# Tuning an antibody interface against HypC

The starting design was an antibody Fv modelled against bacterial HypC, a [NiFe] hydrogenase maturation protein. All structures and binding effects described here were computed, not measured.

Target sequence: MCLAIPAKVVTIDRSMAKVDMMGNERVVSIDLVPEVTIGEYVLVHAGFAIGIIDAESAKETEELLLEVAMAYEEE

Starting design: VH: EVKLVESGPELKKPGETVKISCKASGFTSTLYTTNWVKQAPGKGLKWMGWIFTGLGMPTYADDFKGRFAFSLETSASTAYLQINNLKNEDTATYFCARLNVNNFYFEYWGQGTTLTVSS VL: DIVMTQAPATLSVTPGDRVSLSCRASQSVGRLLYWYQQKSHESPRLLLKYRTKRESGIPSRFSGSGSGSDFTLTINSVEPEDVGMYYCQNTAGSTATFGGGTKLEIK

Predicted complex (target, then binder):
């Protein structure tokens, strides 16, 4: 669906993390960003956290994506 | 200086293979996709697909599933477009472009590589 | 994939004219809509991002409008150096497709 989705890291178990992805819980791999900590934001693609971003960048990206999702619902 | 530099012009015959490179310099982040864009002579821009820098996970547009392969050489900061079994309609300029995954637009473009396929 | 349709295919104008280029998406793209200019034998140049925001260095005569799936690029007073191709693009969804382009030329 989308290129990359911001998510907040909630828990970490070895190479996997439980994240809050735009209000939905997901399990993603953190193999590419093993230094991530709980409470940080990541960009997720295809079940992988592909990078760590700050909270302000995550919020801006989320707002762009929500505009697309809301437009679809109005159809 | 942040830039993308593509390999030089190619002249090929039908049935051959070509590999076009896109070397990145000056980038401090891997949160990009490298996109490939075809422009046949006198025609518009056609998005071919992308590949995540650092990940190597390609996505191809529908018309480019088959003879086309994207790859990376991360140690050289270089992305590649390979076209197998070349056809005359592959004659075009091929651009690489980088999209920042935080803001979703093409921030940087390569200069384009001209490919001529003639029988 | 989201199909982008641009009109007109060619626009012949006189310097100083106010012109509008149309772009329509097959489904809503939100703010993920961009405009590019491409001059002969050059790489495309980003004009507007997020429907309306001019990229650094772009003259104020370029403006964007529209929402949802219907968008317009307006050149308030065309200059001779504006000759070239203009493309819209979306990055909504898992693709980054372009419209077919509008050629701007001077009479």
């Amino acid at each position: 669906m989308c290129l990359a989705i911001p998510a907040k890291v909630v828990t970490i178990d070895r190479s996997m993390a439980k994240v809050d992805m735009m209000g939905n819980e997901r399990v993603v791999s953190i193999d590419l960003v093993p230094e991530v900590t709980i409470g940080e934001y990541v960009l997720v693609h295809a079940g992988f956290a592909i990078g760590i971003i700050d909270a302000e960048s995550a919020k801006e990206t989320e707002e762009l994506l929500l505009e697309v999702a809301m437009a679809y619902e109005e159809e | 200086e942040v830039k993308l530099v593509e390999s030089g012009p190619e002249l090929k015959k039908p049935g051959e293979t070509v590999k076009i490179s896109c070397k990145a310099s000056g980038f401090t982040s891997t949160l990009y996709t490298t996109n490939w864009v075809k422009q046949a002579p006198g025609k518009g821009l056609k998005w071919m697909g992308w590949i995540f820098t650092g990940l190597g996970m390609p996505t191809y547009a529908d018309d480019f599933k088959g003879r086309f392969a994207f790859s990376l050489e991360t140690s050289a900061s270089t992305a590649y477009l390979q076209i197998n079994n070349l056809k005359n309609e592959d004659t075009a300029t091929y651009f690489c472009a980088r999209l920042n995954v935080n803001n979703f637009y093409f921030e940087y473009w390569g200069q384009g590589t001209t490919l001529t396929v003639s029988s | 994939d989201i199909v982008m349709t641009q009109a007109p295919a060619t626009l012949s104008v006189t310097p100083g004219d106010r012109v509008s280029l149309s772009c329509r998406a097959s489904q809503s793209v939100g703010r993920l809509l961009y405009w590019y200019q491409q001059k002969s034998h050059e790489s495309p140049r980003l004009l507007l991002k997020y429907r309306t925001k001019r990229e650094s260095g772009i003259p104020s005569r370029f403006s964007g409008s529209g929402s949802g799936s219907d968008f317009t690029l307006t050149i308030n007073s065309v200059e001779p150096e504006d000759v070239g191709m203009y493309y819209c693009q979306n990055t909504a969804g898992s693709t980054a497709t372009f419209g077919g382009g509008t050629k701007l030329e001077i009479k």

The prefixes H: and L: mark the antibody's heavy and light chains, and unprefixed residues belong to HypC. Numbering is sequential along each chain.

The heavy chain covered a largely hydrophobic surface. H:Trp50, H:Phe52, H:Leu99, H:Val101 and H:Phe104 surrounded Leu3 in the target's N-terminal loop, while H:Leu31 lay against strand residues Leu43 and Ile50. The light chain followed a helix, with L:Leu32 against Leu64 and Val68, and L:Arg31 salt-bridged to Glu67.

## 1. L:Gly30Tyr and L:Gly93Glu

Compared with the starting design, the variant carrying L:Gly30Tyr and L:Gly93Glu showed a large loss of predicted affinity. The glycines, in CDR-L1 and CDR-L3, had only grazed the helix and the N-terminus, respectively. The variant could not be placed reliably. Crowding or lost backbone freedom at either site may have been responsible.

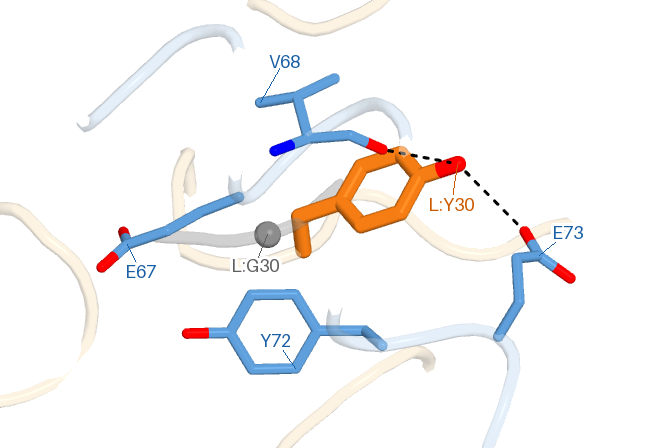
L:Gly30Tyr beside Glu67, Val68, Tyr72 and Glu73, with the old residue gray, the new one orange and the target's residues blue. Here and below, any dashes link polar atoms that lie close in one sampled model; the discussion ignores those that don't recur across predictions.

## 2. H:Asn100Asp

When it came to H:Asn100Asp, predicted binding got far worse. This CDR-H3 asparagine had no lasting contact with HypC, and the variant had no dependable binding geometry, so contacts did not explain the drop. Added negative charge may have suited this acidic target poorly.

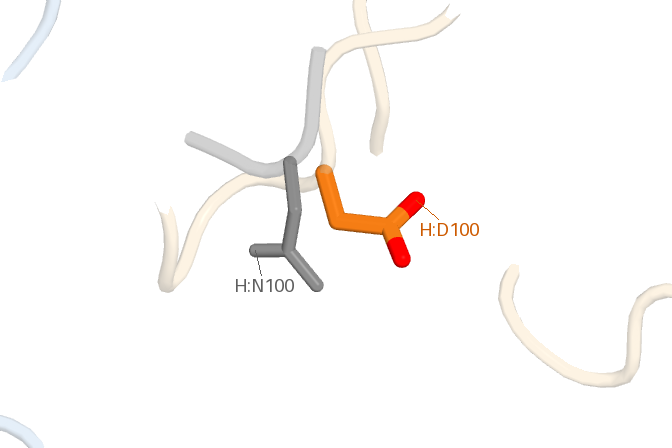
H:Asn100Asp laid onto the earlier design's pose, with no target residue near enough to draw.

## 3. H:Val101Leu

When H:Val101Leu was introduced, the modelled complex was tighter. In CDR-H3, valine had touched Leu3 and Leu43, whereas leucine touched Leu3 and Ala4. The longer hydrophobic side chain plausibly fitted the N-terminal loop better, although L:Ala92 lost its contact with Val68. This variant became the working design.

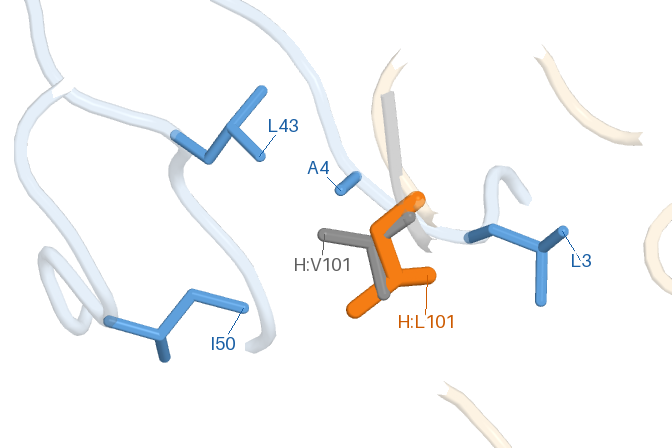
H:Val101Leu among Leu3, Ala4, Leu43 and Ile50.

## 4. H:Asn103Lys and H:Phe104Leu

With H:Asn103Lys and H:Phe104Leu in CDR-H3, computed binding came out stronger than for the working design. Lysine, like asparagine, only brushed Leu64. Leucine rested on Leu64, whereas phenylalanine had met Leu3, Thr61 and Leu65. Elsewhere, L:Ser28 picked up Ala71 and L:Ala92 regained Val68. Positive charge, a better fit to the helix or both could have helped, and the swaps were kept together.

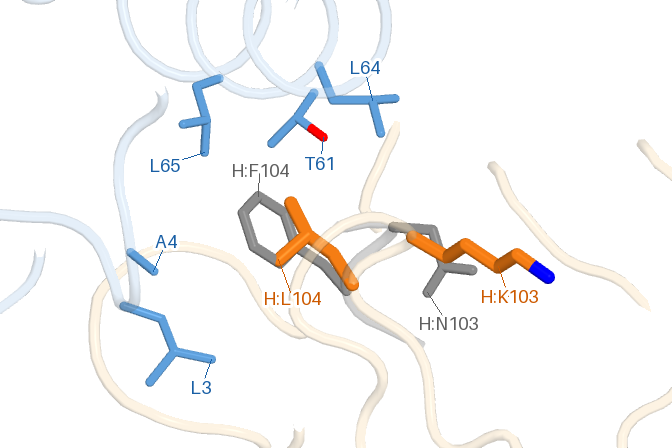
H:Asn103Lys and H:Phe104Leu with Leu3, Ala4, Thr61, Leu64 and Leu65.

## 5. H:Phe52Leu

Once H:Phe52Leu was made, predicted recognition of the target deteriorated. Leucine preserved this CDR-H2 position's contacts with His45 and Ile50 but lost Leu3, suggesting that the phenyl ring helped span the strands and the N-terminal loop. Phenylalanine stayed.

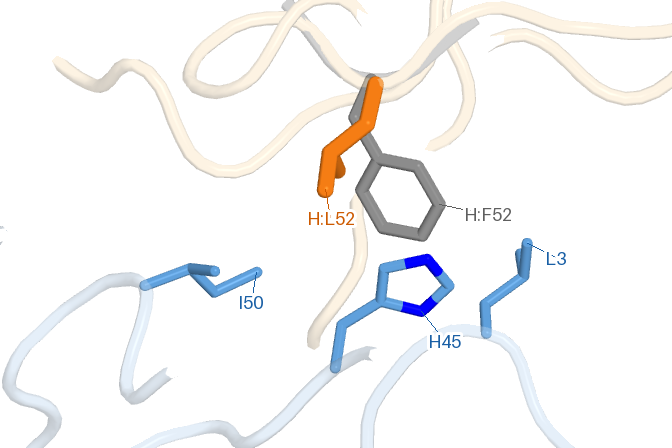
H:Phe52Leu beside Leu3, His45 and Ile50.

## 6. L:Gly30Asn and L:Leu32Gly

Relative to the working design, the binder carrying L:Gly30Asn and L:Leu32Gly showed a steep loss of computed affinity. L:Gly30 had skimmed the helix, while L:Leu32 had covered Leu64 and Val68. No convincing complex emerged. Removing that hydrophobic cover was a plausible cause, though replacing the flexible glycine could also have mattered.

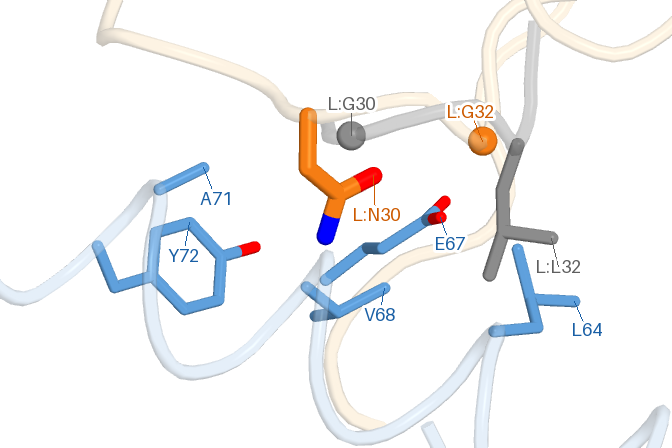
L:Gly30Asn and L:Leu32Gly with Leu64, Glu67, Val68, Ala71 and Tyr72.

## 7. H:Thr33Asp

As for H:Thr33Asp, modelled binding got much worse. The CDR-H1 threonine had lightly touched Leu3, and aspartate made no consistent contact. H:Leu55 moved from Ile50 to Phe48, while H:Leu101 gained contact with Ala4 and L:Ser94 a backbone hydrogen bond to Met1. These mixed shifts explained little, but a charge beside hydrophobic Leu3 was probably costly.

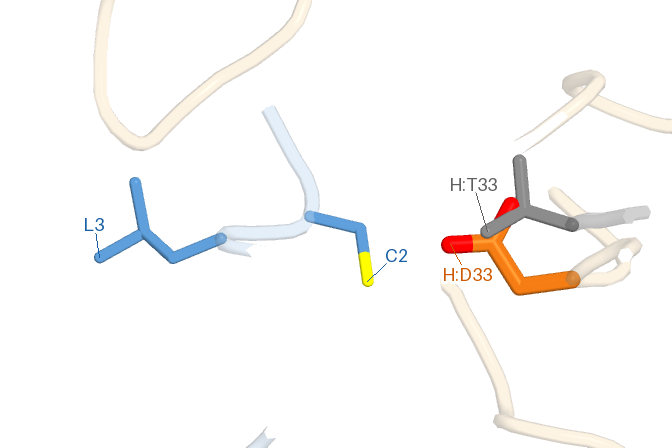
H:Thr33Asp near Cys2 and Leu3.

## 8. H:Lys103Glu

When H:Lys103Glu was introduced, the predicted complex was far weaker. Either side chain merely grazed Leu64, but neighboring H:Leu104 lost its packing on that residue. Repulsion from the glutamate-rich helix was a reasonable explanation, and lysine was retained.

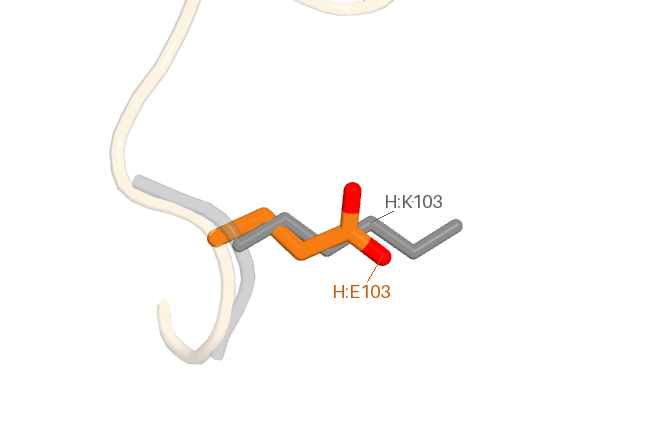
H:Lys103Glu, with no target residue close enough to show.

## 9. L:Leu32Phe and L:Gly93His

With L:Leu32Phe and L:Gly93His, computed binding came out far weaker than for the working design. The leucine had sat against Leu64 and Val68, while the glycine had no regular partner. Both swaps added bulk that may not have fitted, but the variant's placement was too uncertain to tell.

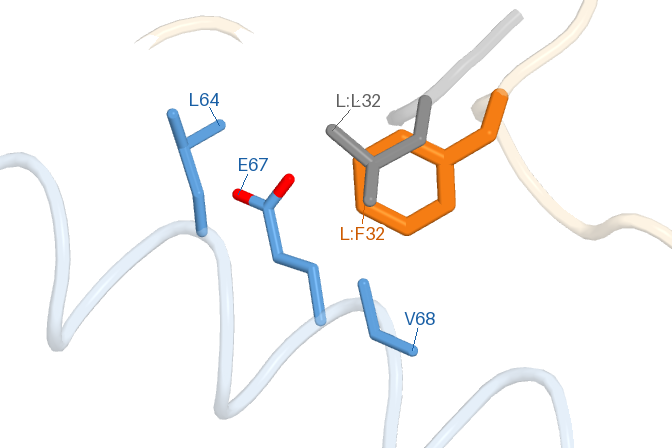
L:Leu32Phe beside Leu64, Glu67 and Val68.

## 10. H:Phe52Tyr and H:Leu55Thr

After H:Phe52Tyr and H:Leu55Thr were made, modelled recognition deteriorated. The original CDR-H2 pair had covered Leu3, Leu32, His45 and Ile50, but tyrosine scarcely reached Ile50 and threonine only brushed Leu32. H:Leu31 also left Ile50, H:Leu104 left Leu64, and H:Asn102 lost a hydrogen bond to Thr61. The more polar pair seemed a poorer match for this hydrophobic patch.

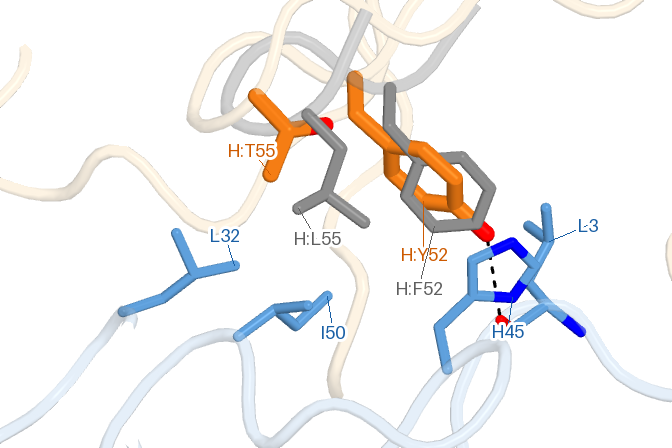
H:Phe52Tyr and H:Leu55Thr with Leu3, Leu32, His45 and Ile50.

## 11. H:Phe52Tyr and L:Ser94Ile

Against the working design, the variant carrying H:Phe52Tyr and L:Ser94Ile showed a loss of predicted affinity. Tyrosine held His45 and Ile50 but missed Leu3. Where the CDR-L3 serine had lacked a stable contact, isoleucine met Met1 through packing and a backbone hydrogen bond. H:Trp50 gained His45 and H:Leu101 gained Ala4, while H:Leu55 lost Ile50 and H:Leu104 lost Leu64. Every replacement of H:Phe52 had given up Leu3, a possible shared cause.

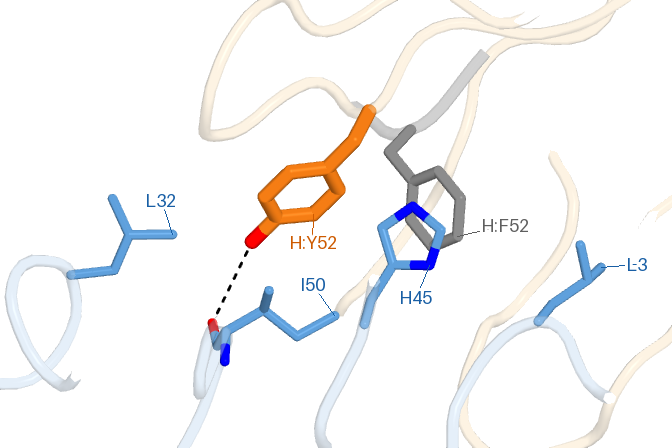
H:Phe52Tyr near Leu3, Leu32, His45 and Ile50.

## 12. H:Leu104Pro

In the case of H:Leu104Pro, computed binding got far worse. Leucine had leaned on Leu64, and the proline variant found no trustworthy position on the target. Proline restricts the backbone and lacks an amide hydrogen, so it may have distorted CDR-H3.

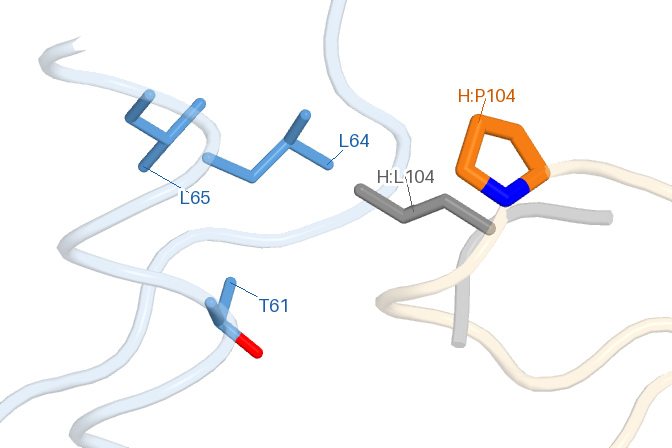
H:Leu104Pro beside Thr61, Leu64 and Leu65.

## 13. L:Ser28Tyr and L:Arg31Val

When L:Ser28Tyr and L:Arg31Val were introduced into CDR-L1, the modelled complex was weaker. Tyrosine kept Ala71 but lost serine's packing and hydrogen bonds with Glu75. Valine still touched Glu67, without arginine's salt bridge or its reach to Leu64, and L:Ala92 left Val68. The missing polar interactions probably contributed, though neither swap was tested alone.

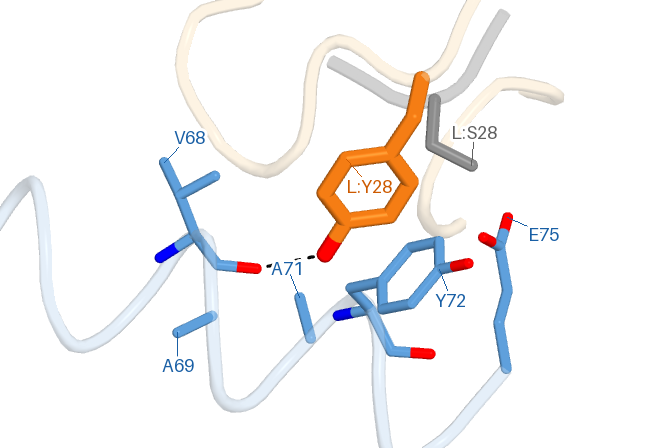
L:Ser28Tyr with Val68, Ala71, Tyr72 and Glu75, the old binder laid onto the new pose.

## 14. H:Leu101Lys and L:Ser94Leu

With H:Leu101Lys and L:Ser94Leu, predicted binding came out much weaker than for the working design. H:Leu101 had helped enclose Leu3, whereas L:Ser94 had no persistent contact. The new contacts could not be established, but burying a lysine beside Leu3 was one plausible penalty.

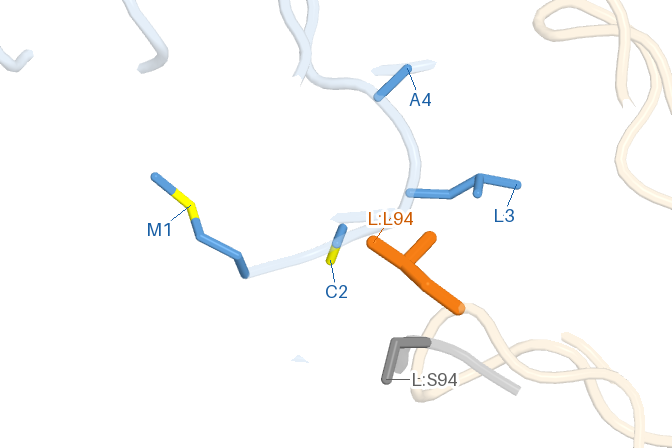
L:Ser94Leu laid onto the earlier design's pose, near Met1, Cys2, Leu3 and Ala4.

## 15. H:Thr33Leu and H:Lys103His

Once H:Thr33Leu and H:Lys103His were made, computed recognition deteriorated sharply. Threonine had just reached Leu3, and lysine Leu64. The variant gave no reliable complex, leaving crowding near Leu3 and reduced positive charge as untested explanations.

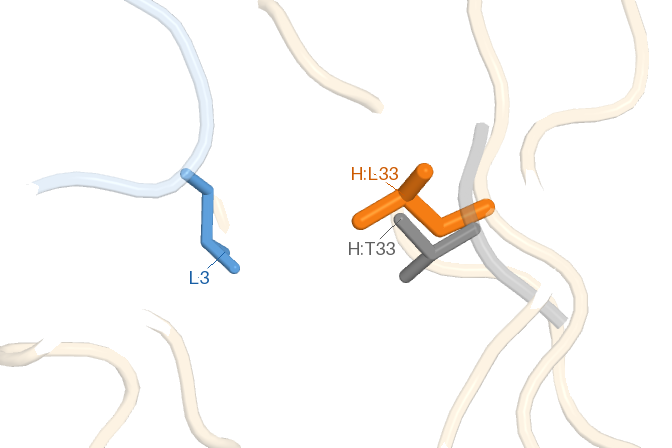
H:Thr33Leu beside Leu3.

## 16. H:Met57Glu and H:Asn102Val

Compared with the working design, the binder carrying H:Met57Glu and H:Asn102Val showed a gain in predicted affinity. In CDR-H2, methionine had rested on His45, while glutamate only skirted His45 and Ala46. In CDR-H3, valine lost asparagine's side-chain hydrogen bond to Thr61 but kept the backbone one. H:Leu104 gained Leu65, while L:Ser28 lost Ala71 and a hydrogen bond to Glu75. Better CDR-H3 packing may have outweighed these losses, though the contacts did not settle it. Both swaps were kept.

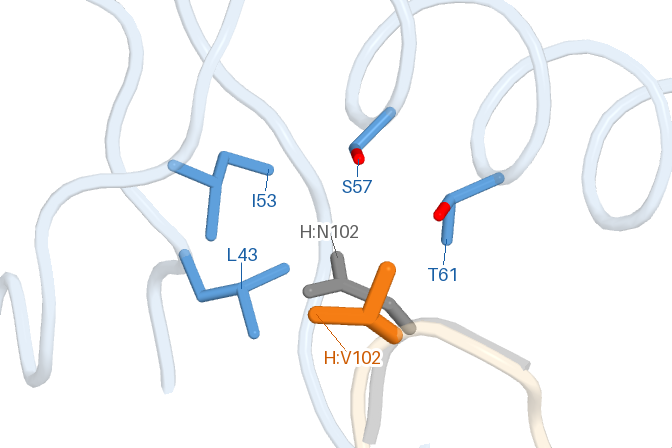
H:Asn102Val among Leu43, Ile53, Ser57 and Thr61.

## What HypC wanted from a binder

The best design combined H:Met57Glu, H:Val101Leu, H:Asn102Val, H:Asn103Lys and H:Phe104Leu, and was predicted to bind far better than the starting design.

Final design: VH: EVKLVESGPELKKPGETVKISCKASGFTSTLYTTNWVKQAPGKGLKWMGWIFTGLGEPTYADDFKGRFAFSLETSASTAYLQINNLKNEDTATYFCARLNLVKLYFEYWGQGTTLTVSS VL: DIVMTQAPATLSVTPGDRVSLSCRASQSVGRLLYWYQQKSHESPRLLLKYRTKRESGIPSRFSGSGSGSDFTLTINSVEPEDVGMYYCQNTAGSTATFGGGTKLEIK

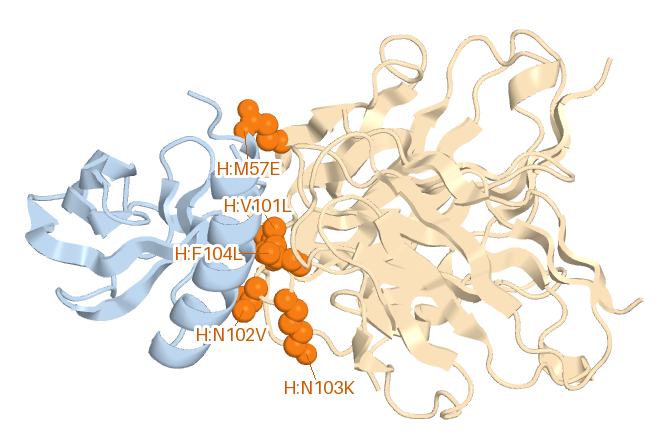
The whole final complex, with HypC pale blue, the binder pale orange and side chains changed from the start as orange spheres.

The predictions favored a hydrophobic enclosure for Leu3, built from aromatic H:Trp50 and H:Phe52 and aliphatic H:Leu99 and H:Leu101, with H:Leu31 and H:Leu55 covering the patch around Ile50. Along the helix, they favored H:Leu104, L:Leu32 and L:Tyr50 around Leu64, L:Ala92 against Val68, and the salt bridge from L:Arg31 to Glu67. H:Val102 held Thr61 through a backbone hydrogen bond, needing no polar side chain. At the rim, H:Lys103 was much preferred to glutamate, although H:Glu57 showed that an acid could be accommodated elsewhere.

The predictions disfavored acids in place of H:Thr33, H:Asn100 or H:Lys103, proline in place of H:Leu104, and the tested replacements for H:Phe52. Paired swaps also argued, less directly, against enlarging L:Gly30 or L:Gly93, resizing L:Leu32, removing the charge of L:Arg31, or making H:Leu55 or H:Leu101 polar.